# Substitutions in a nanobody designed against Peptidase P60

The target is Peptidase P60 from Photobacterium, possibly a single domain of it: MFDGVYRSWKGTPYRYGGSSKKGIDCSAFVQVGYSSVYQKILPRTTLELVKKGKQVKRHTAKEGDLVFFRTGRNSRHVGIYLGNSEFLHASQSKGVIISRLDNPYWKRHFWQIRRLDKY

The starting nanobody, numbered sequentially along the chain like the target: QVKLQESGGGLVQPGGSLRLSCASSVPVSDLLRVGWYRQAPGKQRELVAGIFINGVTTYADSVKGRFTISRDDAKNTVFLQMNSLTTEDTAVYYCNAILLGVRGKADYWGQGTQVTVSS

Backbone model:
């Protein structure tokens, strides 16, 4: 369901506070994904997003669930789960890409997965 | 500031057609959603049609097959083609845009354009 979003935004660089194809941050990109796939408008920030929906266990995660990470003391990150341990996100170092939850970096920083009301 | 300007309203006989325009001061391709709402006297404002950032469109059941929403990115304009109009379509029509990457209230409204369907 997210193939078109990835194809359209792939390689868009990361910009803190960014909200366009010239640069986008992780939570704004989640807004793009949910608007595009579910026609649902999500809150702007990772901190708002982590409070929405219900927490689910990693082994029950489904496509569209939000995956959250703690990447620093006051730094949080969010992406969209695609299934098969893959997630779509705007990476600070690589821009919009697909990464894996079992990658050592993302595994170390994993926080939680939340399921939002999609419709 | 985002500014939306509607045009194209007017008086039309039943069975007729009108094309509404919503000109935007910002790129419409960067908006999470542009929607057309309408409000008849004594009734609540209702969503008529929406076009999302990826181009997906949605319609209220009462207008499906008769109305078409579209977007011209080069003109920064969203259109509502209204065909087979009936007196039940008489209302003030409002353009609404939801911005990508804005905290808090992210929606902006035009001033509205009157559509009157009468013999």
């Amino acid at each position: 369901m997210f193939d078109g979003v990835y194809r359209s935004w792939k390689g868009t660089p990361y910009r803190y506070g960014g909200s366009s194809k010239k640069g986008i941050d992780c939570s704004a990109f989640v807004q793009v994904g949910y608007s595009s796939v579910y026609q649902k408008i999500l809150p702007r920030t990772t901190l708002e997003l982590v409070k929405k929906g219900k927490q689910v266990k990693r082994h029950t995660a489904k496509e569209g669930d939000l995956v959250f990470f703690r990447t620093g003391r006051n730094s949080r990150h969010v992406g969209i789960y695609l299934g098969n341990s893959e997630f779509l996100h705007a990476s600070q170092s690589k821009g919009v890409i697909i990464s894996r939850l079992d990658n050592p970096y993302w595994k170390r920083h994993f926080w939680q997965i939340r399921r939002l009301d999609k419709y | 500031q985002v500014k939306l300007q509607e045009s194209g309203g007017g008086l039309v006989q039943p069975g007729g057609s009108l094309r509404l325009s919503c000109a935007s001061s910002v790129p419409v391709s960067d908006l999470l959603r542009v929607g057309w709402y309408r409000q008849a006297p004594g009734k609540q404002r209702e969503l008529v049609a929406g076009i999302f950032i990826n181009g997906v469109t949605t319609y209220a059941d009462s207008v499906k097959g008769r109305f078409t929403i579209s977007r011209d990115d080069a003109k920064n304009t969203v259109f509502l083609q209204m065909n087979s109009l009936t007196t039940e379509d008489t209302a003030v029509y409002y353009c609404n845009a939801i911005l990508l990457g804005v905290r808090g209230k992210a929606d902006y409204w035009g001033q509205g354009t009157q559509v009157t369907v009468s013999s």

All structures and binding effects described here are predicted by computation, and none is an experimental measurement.

1. Asn54Asp, in CDR2, underperforms the starting design in silico by a wide margin. The asparagine rests against target Ser36 and hydrogen-bonds to its backbone, while the aspartate bonds to both Ser36 and Trp9. The contacts do not explain the loss, though a carboxylate costs more to desolvate than an amide. The starting design remains the template, meaning the best design so far, on which each variant is built.

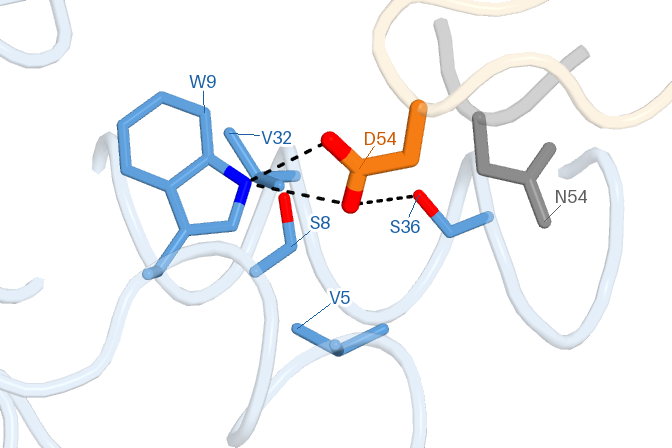
Asn54Asp near target Trp9, Val32 and Ser36, with the old side chain in gray, the new one in orange and target residues in blue. These views use one predicted model apiece and draw its polar contacts as dashes; the text counts only contacts that most of the models share.

2. Gly104Tyr, in CDR3, also falls far short in silico. Neither residue holds a lasting contact with the target, but binder Ile53 loses its contact with target Val32. Replacing a flexible glycine may alter the loop and, through it, the seating of the nanobody.

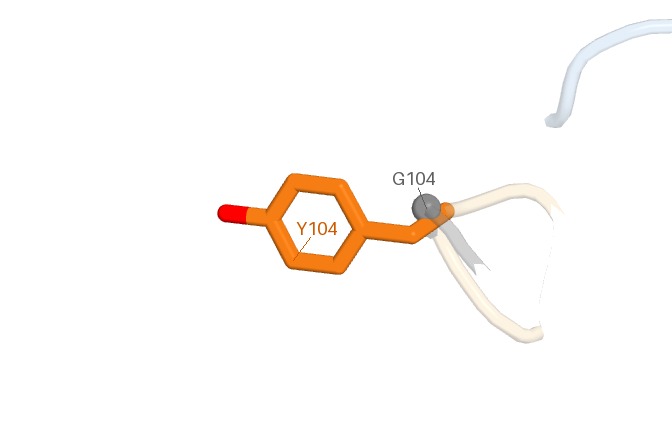
Gly104Tyr, with no target residue near enough to draw.

3. Leu32Phe, Thr58Ser and Gly101His together underperform severely in silico, and the complex cannot be modelled reliably. In the template, Leu32 of CDR1 lies against target Gln31, Ser35 and Ile41, the Gly101 backbone bonds to target Gln31 and Arg44, and Thr58 only grazes target Gln39. Crowding at 32 or 101 is plausible, but no single substitution can be blamed.

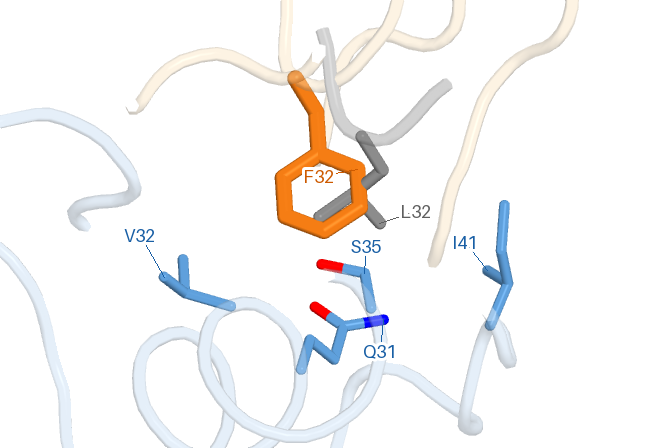
Leu32Phe among target Gln31, Val32, Ser35 and Ile41.

4. With Lys105Asn, in CDR3, the variant underperforms in silico. The lysine has no persistent partner, whereas the asparagine hydrogen-bonds to target Gln31 and the backbone of target Leu42. Binder Leu100 and Val102 gain contacts with the target's loops, but Leu100 leaves target Val32, and binder Leu32 and Asn54 lose their hydrogen bonds to target Ser35 and Ser36. The gains on the loops seem to come at the expense of the helix.

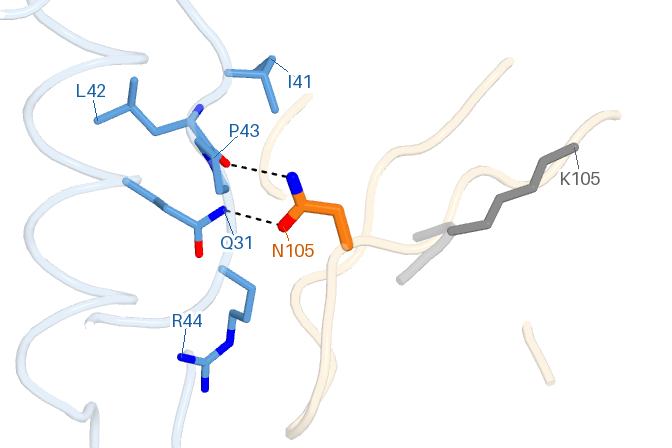
Lys105Asn beside target Gln31, Leu42 and Arg44, with the old binder laid onto the new pose.

5. Arg103Tyr, in CDR3, outperforms the template in silico. Both side chains lie against target Arg44 and Thr45, and the tyrosine adds a hydrogen bond to Arg44, although binder Leu100 loses touch with target Gln31. A neutral aromatic probably makes a better neighbour for an arginine than a second positive charge does. This variant becomes the template.

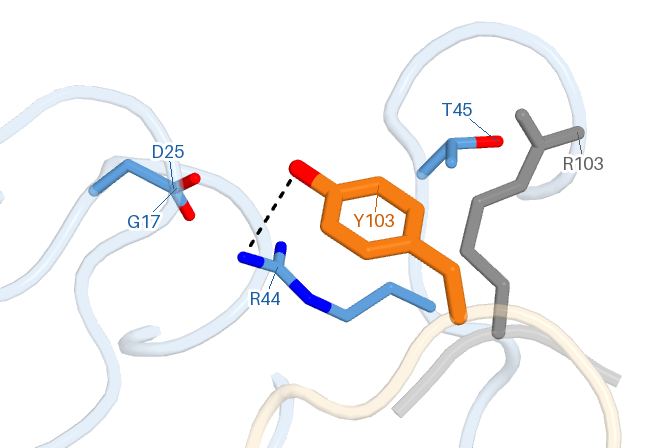
Arg103Tyr next to target Arg44 and Thr45.

6. Combining Asn54Asp, Gly104Tyr and Asp107Glu gives a variant that underperforms heavily in silico. No dependable binding mode emerges, so there are no new contacts to inspect. Of the original residues, only Asn54 engages the target steadily, at Ser36. The first two substitutions each did badly on the starting design, and the share due to Glu107 is unknown.

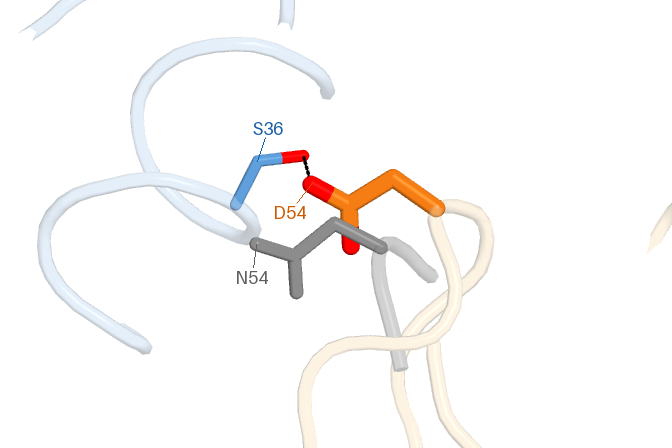
Asn54Asp beside target Ser36.

7. Ser29Asp with Asn54Asp underperforms in silico. Position 29, in CDR1, has no stable contact before or after. Asp54 hydrogen-bonds to target Ser36, though this time not to Trp9, and binder Ile53 gains contacts with target Ser35 and Ser36. Nothing in these contacts accounts for the decline.

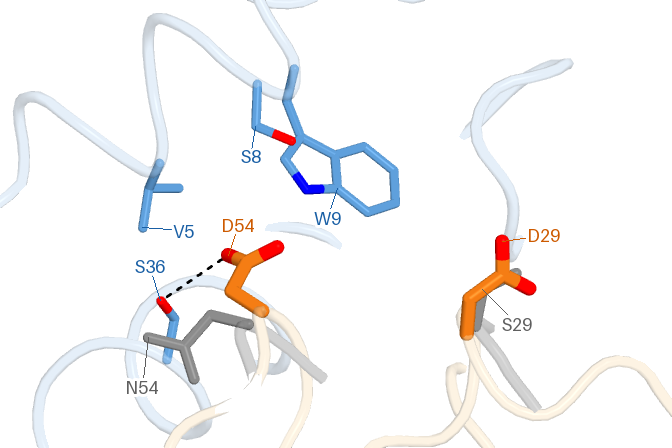
The Asn54Asp and Ser29Asp variant, with target Val5, Ser8, Trp9 and Ser36.

8. Leu32Asn, Arg33Tyr and Asn54Pro underperform drastically in silico, leaving the nanobody's placement uncertain. The variant gives up the leucine that covers target Gln31 and Ile41, an arginine that brushes Ile41, and the amide that bonds to target Ser36. A polar group is probably a poor partner for Ile41, and proline restricts the CDR2 backbone, but these effects cannot be separated.

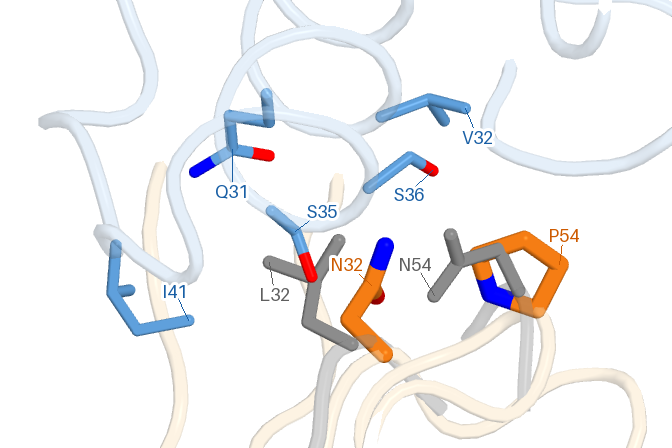
Leu32Asn and Asn54Pro near target Gln31, Ser35, Ser36 and Ile41, with the variant laid onto the earlier design's pose.

9. Ser29Asp paired with Gly104Tyr trails the template in silico. Neither position engages the target steadily, with the old residues or the new, so direct contacts offer no explanation. An effect on loop conformation is possible.

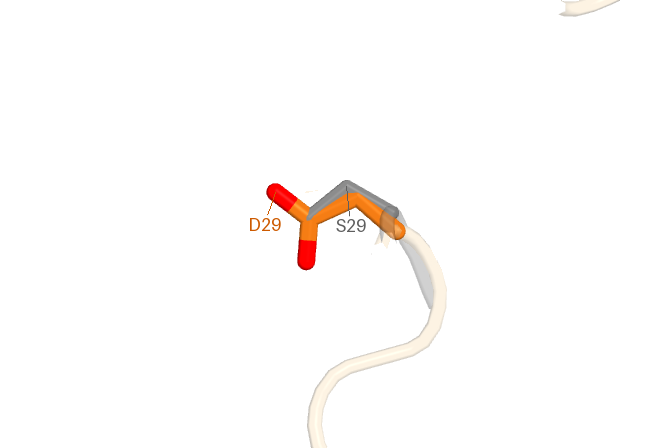
Ser29Asp, with no target residue close enough to be shown.

10. Val102Pro, in CDR3, underperforms sharply in silico and yields no trustworthy model of the complex. The valine only skims target Arg44, so little direct contact is at stake. More likely, proline distorts the backbone between binder Gly101 and Tyr103, both of which hydrogen-bond to that arginine.

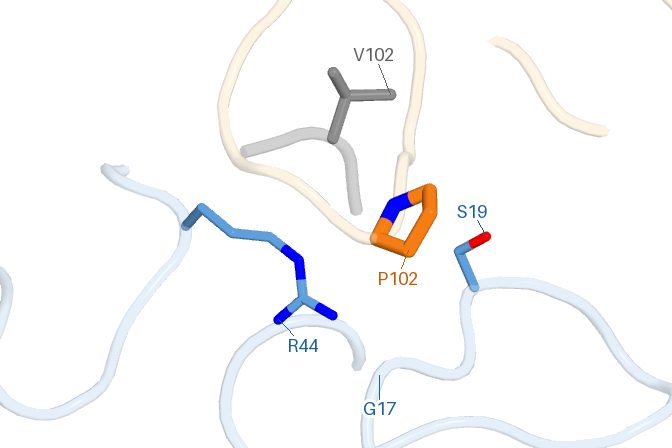
Val102Pro near target Gly17, Ser19 and Arg44, with the variant superposed on the earlier design's pose.

11. The variant carrying Asn54Arg, Val56Ala and Ile98Gly is far behind the template in silico, with no well-defined docking position. Binder Val56 had rested on target Gln39, and Ile98 on target Ile41. Trimming both removes nonpolar surface, while a long cation replaces the small amide beside target Ser36. Any of these could contribute.

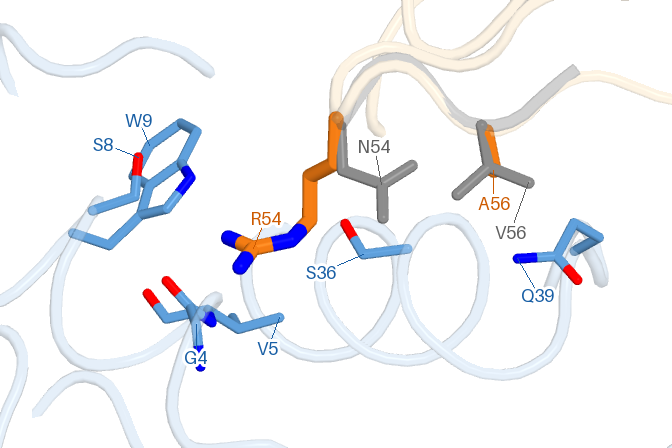
Asn54Arg and Val56Ala near target Trp9, Ser36 and Gln39, with the variant placed on the earlier design's pose.

12. Val56Ser, Lys105Ile and Ala106Glu underperform greatly in silico, and again the complex is not reliably predicted. Only Val56 had a steady contact, with target Gln39. Both variants that shrink this valine do badly, which hints that its bulk matters, though each carries other substitutions.

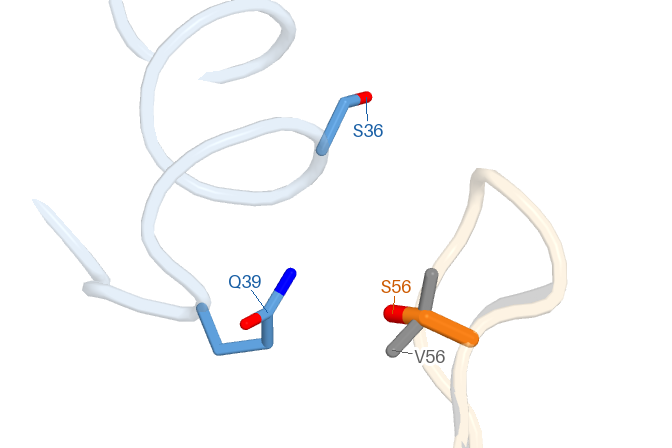
Val56Ser beside target Ser36 and Gln39, with the variant overlaid on the earlier design's pose.

13. For Leu32Phe with Phe52Leu, the result in silico is a large drop, and the binding mode is unresolved. In the template, Leu32 meets target Gln31 and Ile41, and Phe52 of CDR2 meets target Gln39. Moving the aromatic ring from one site to the other may overfill the first and underfill the second, but neither substitution is tested alone.

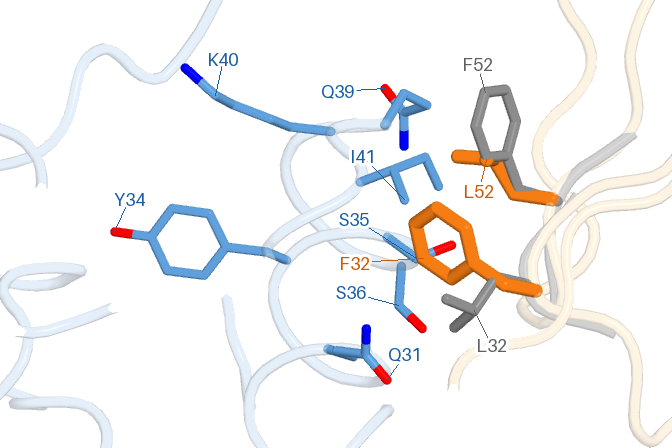
Leu32Phe and Phe52Leu near target Gln31, Ser35, Gln39 and Ile41, with the variant laid onto the earlier design's pose.

14. Asn54Asp, Gly104Tyr and Lys105Asn together outperform the template in silico. The nanobody shifts on the target. Asp54 keeps contact with target Ser36 and now hydrogen-bonds to both it and Trp9. Asn105 bonds to target Gln31 and the Leu42 backbone, and Tyr104 lightly touches target Arg44. Binder Leu32, Phe52 and Ile53 gain nonpolar contacts with target Val32, Ile41 and Trp9, respectively. In exchange, binder Leu100 leaves Val32, and the bonds from binder Gly101 to Gln31 and from Tyr103 to Arg44 disappear.

Each substitution underperformed alone on the starting design, so the benefit appears to depend on the combination, perhaps including Tyr103. In the shifted pose, the polar anchors at 54 and 105 may be satisfied together while packing improves. All three substitutions enter the template.

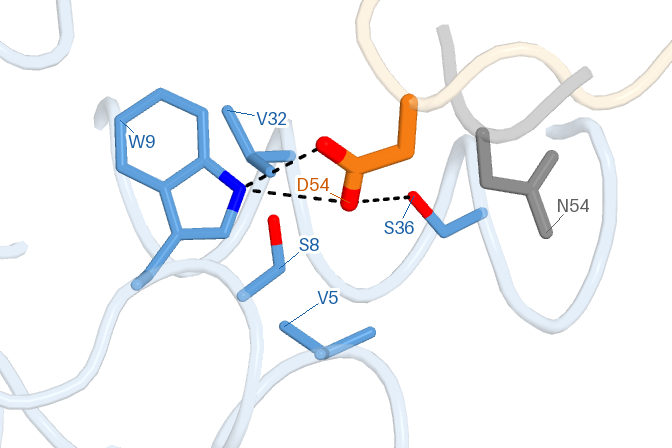
Asn54Asp with target Val5, Ser8, Trp9, Val32 and Ser36.

15. Leu100Gly with Ala106Glu, both in CDR3, outperforms the template in silico. Gly100 keeps the backbone hydrogen bond to target Ser19 but gives up the leucine's contacts with target Ser19, Ala28, Gln31 and Arg44. Binder Leu32 also loses contact with target Val32, and position 106 has no steady partner either way. The contacts therefore do not explain the gain. Glycine might relieve strain, or glutamate might offer a favorable charge, but neither is isolated. Both are carried into the template.

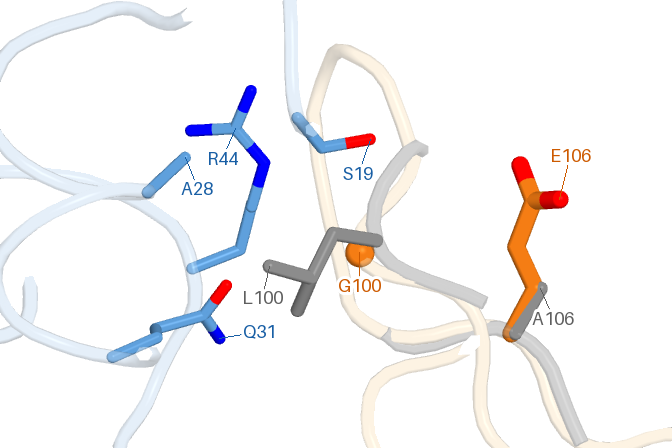
The Leu100Gly and Ala106Glu variant, with target Ser19, Ala28, Gln31 and Arg44.

16. Tyr104Leu underperforms in silico by a large margin, and the template keeps its tyrosine. Both residues make only glancing contact with target Arg44, so the contacts leave the difference unexplained. The ring may support this particular CDR3 conformation, a role that would depend on context, since Tyr104 was also present in several poorer variants.

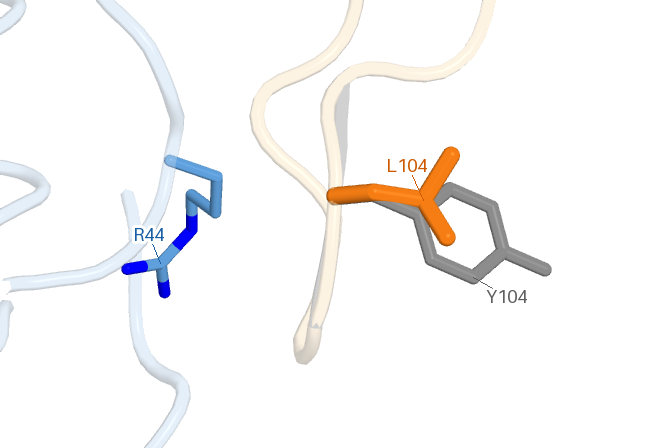
Tyr104Leu beside target Arg44.

The best design is variant 15, carrying Asn54Asp, Leu100Gly, Arg103Tyr, Gly104Tyr, Lys105Asn and Ala106Glu. It far outperforms the starting design in silico, and its interface is predicted with confidence.

Its sequence is: QVKLQESGGGLVQPGGSLRLSCASSVPVSDLLRVGWYRQAPGKQRELVAGIFIDGVTTYADSVKGRFTISRDDAKNTVFLQMNSLTTEDTAVYYCNAILGGVYYNEDYWGQGTQVTVSS

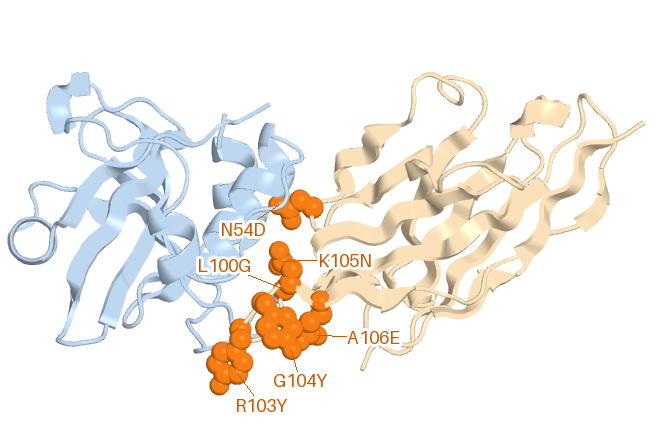
The final complex, with the target in pale blue, the binder in pale orange and the side chains that differ from the start as orange spheres.

Against this target, the predictions favor a nonpolar core with polar anchors on either side. Binder Leu32, Phe52 and Ile98 gather around target Ile41, and Ile53 covers the helical residues Trp9 and Val32. Binder Phe52, Val56 and Thr58 lie against target Gln39. One anchor is a short hydrogen-bonding side chain at 54, here aspartate, facing target Trp9 and Ser36. The other is an amide at 105, reaching target Gln31 and the Leu42 backbone. Aspartate and asparagine at these positions are favored only as a set with Tyr104, in a design that already has Tyr103.

Along the target's loops, the models favor backbone hydrogen bonds, from binder Gly100 to target Ser19 and from Gly101 to target Arg44. Binder Val102 and Asp30 add contacts with target Gly17 and Ser20, respectively. Tyrosine is preferred to arginine at 103 and to leucine at 104, although neither tyrosine is among the final design's steady contacts.

The predictions disfavor proline at 102 and, less certainly because the substitutions came in groups, replacing Leu32, adding aspartate at 29, or shrinking Phe52, Val56 or Ile98. They also caution against judging a substitution by its new hydrogen bonds, since the same bonds appear in both poorer and better variants, depending on the rest of the interface.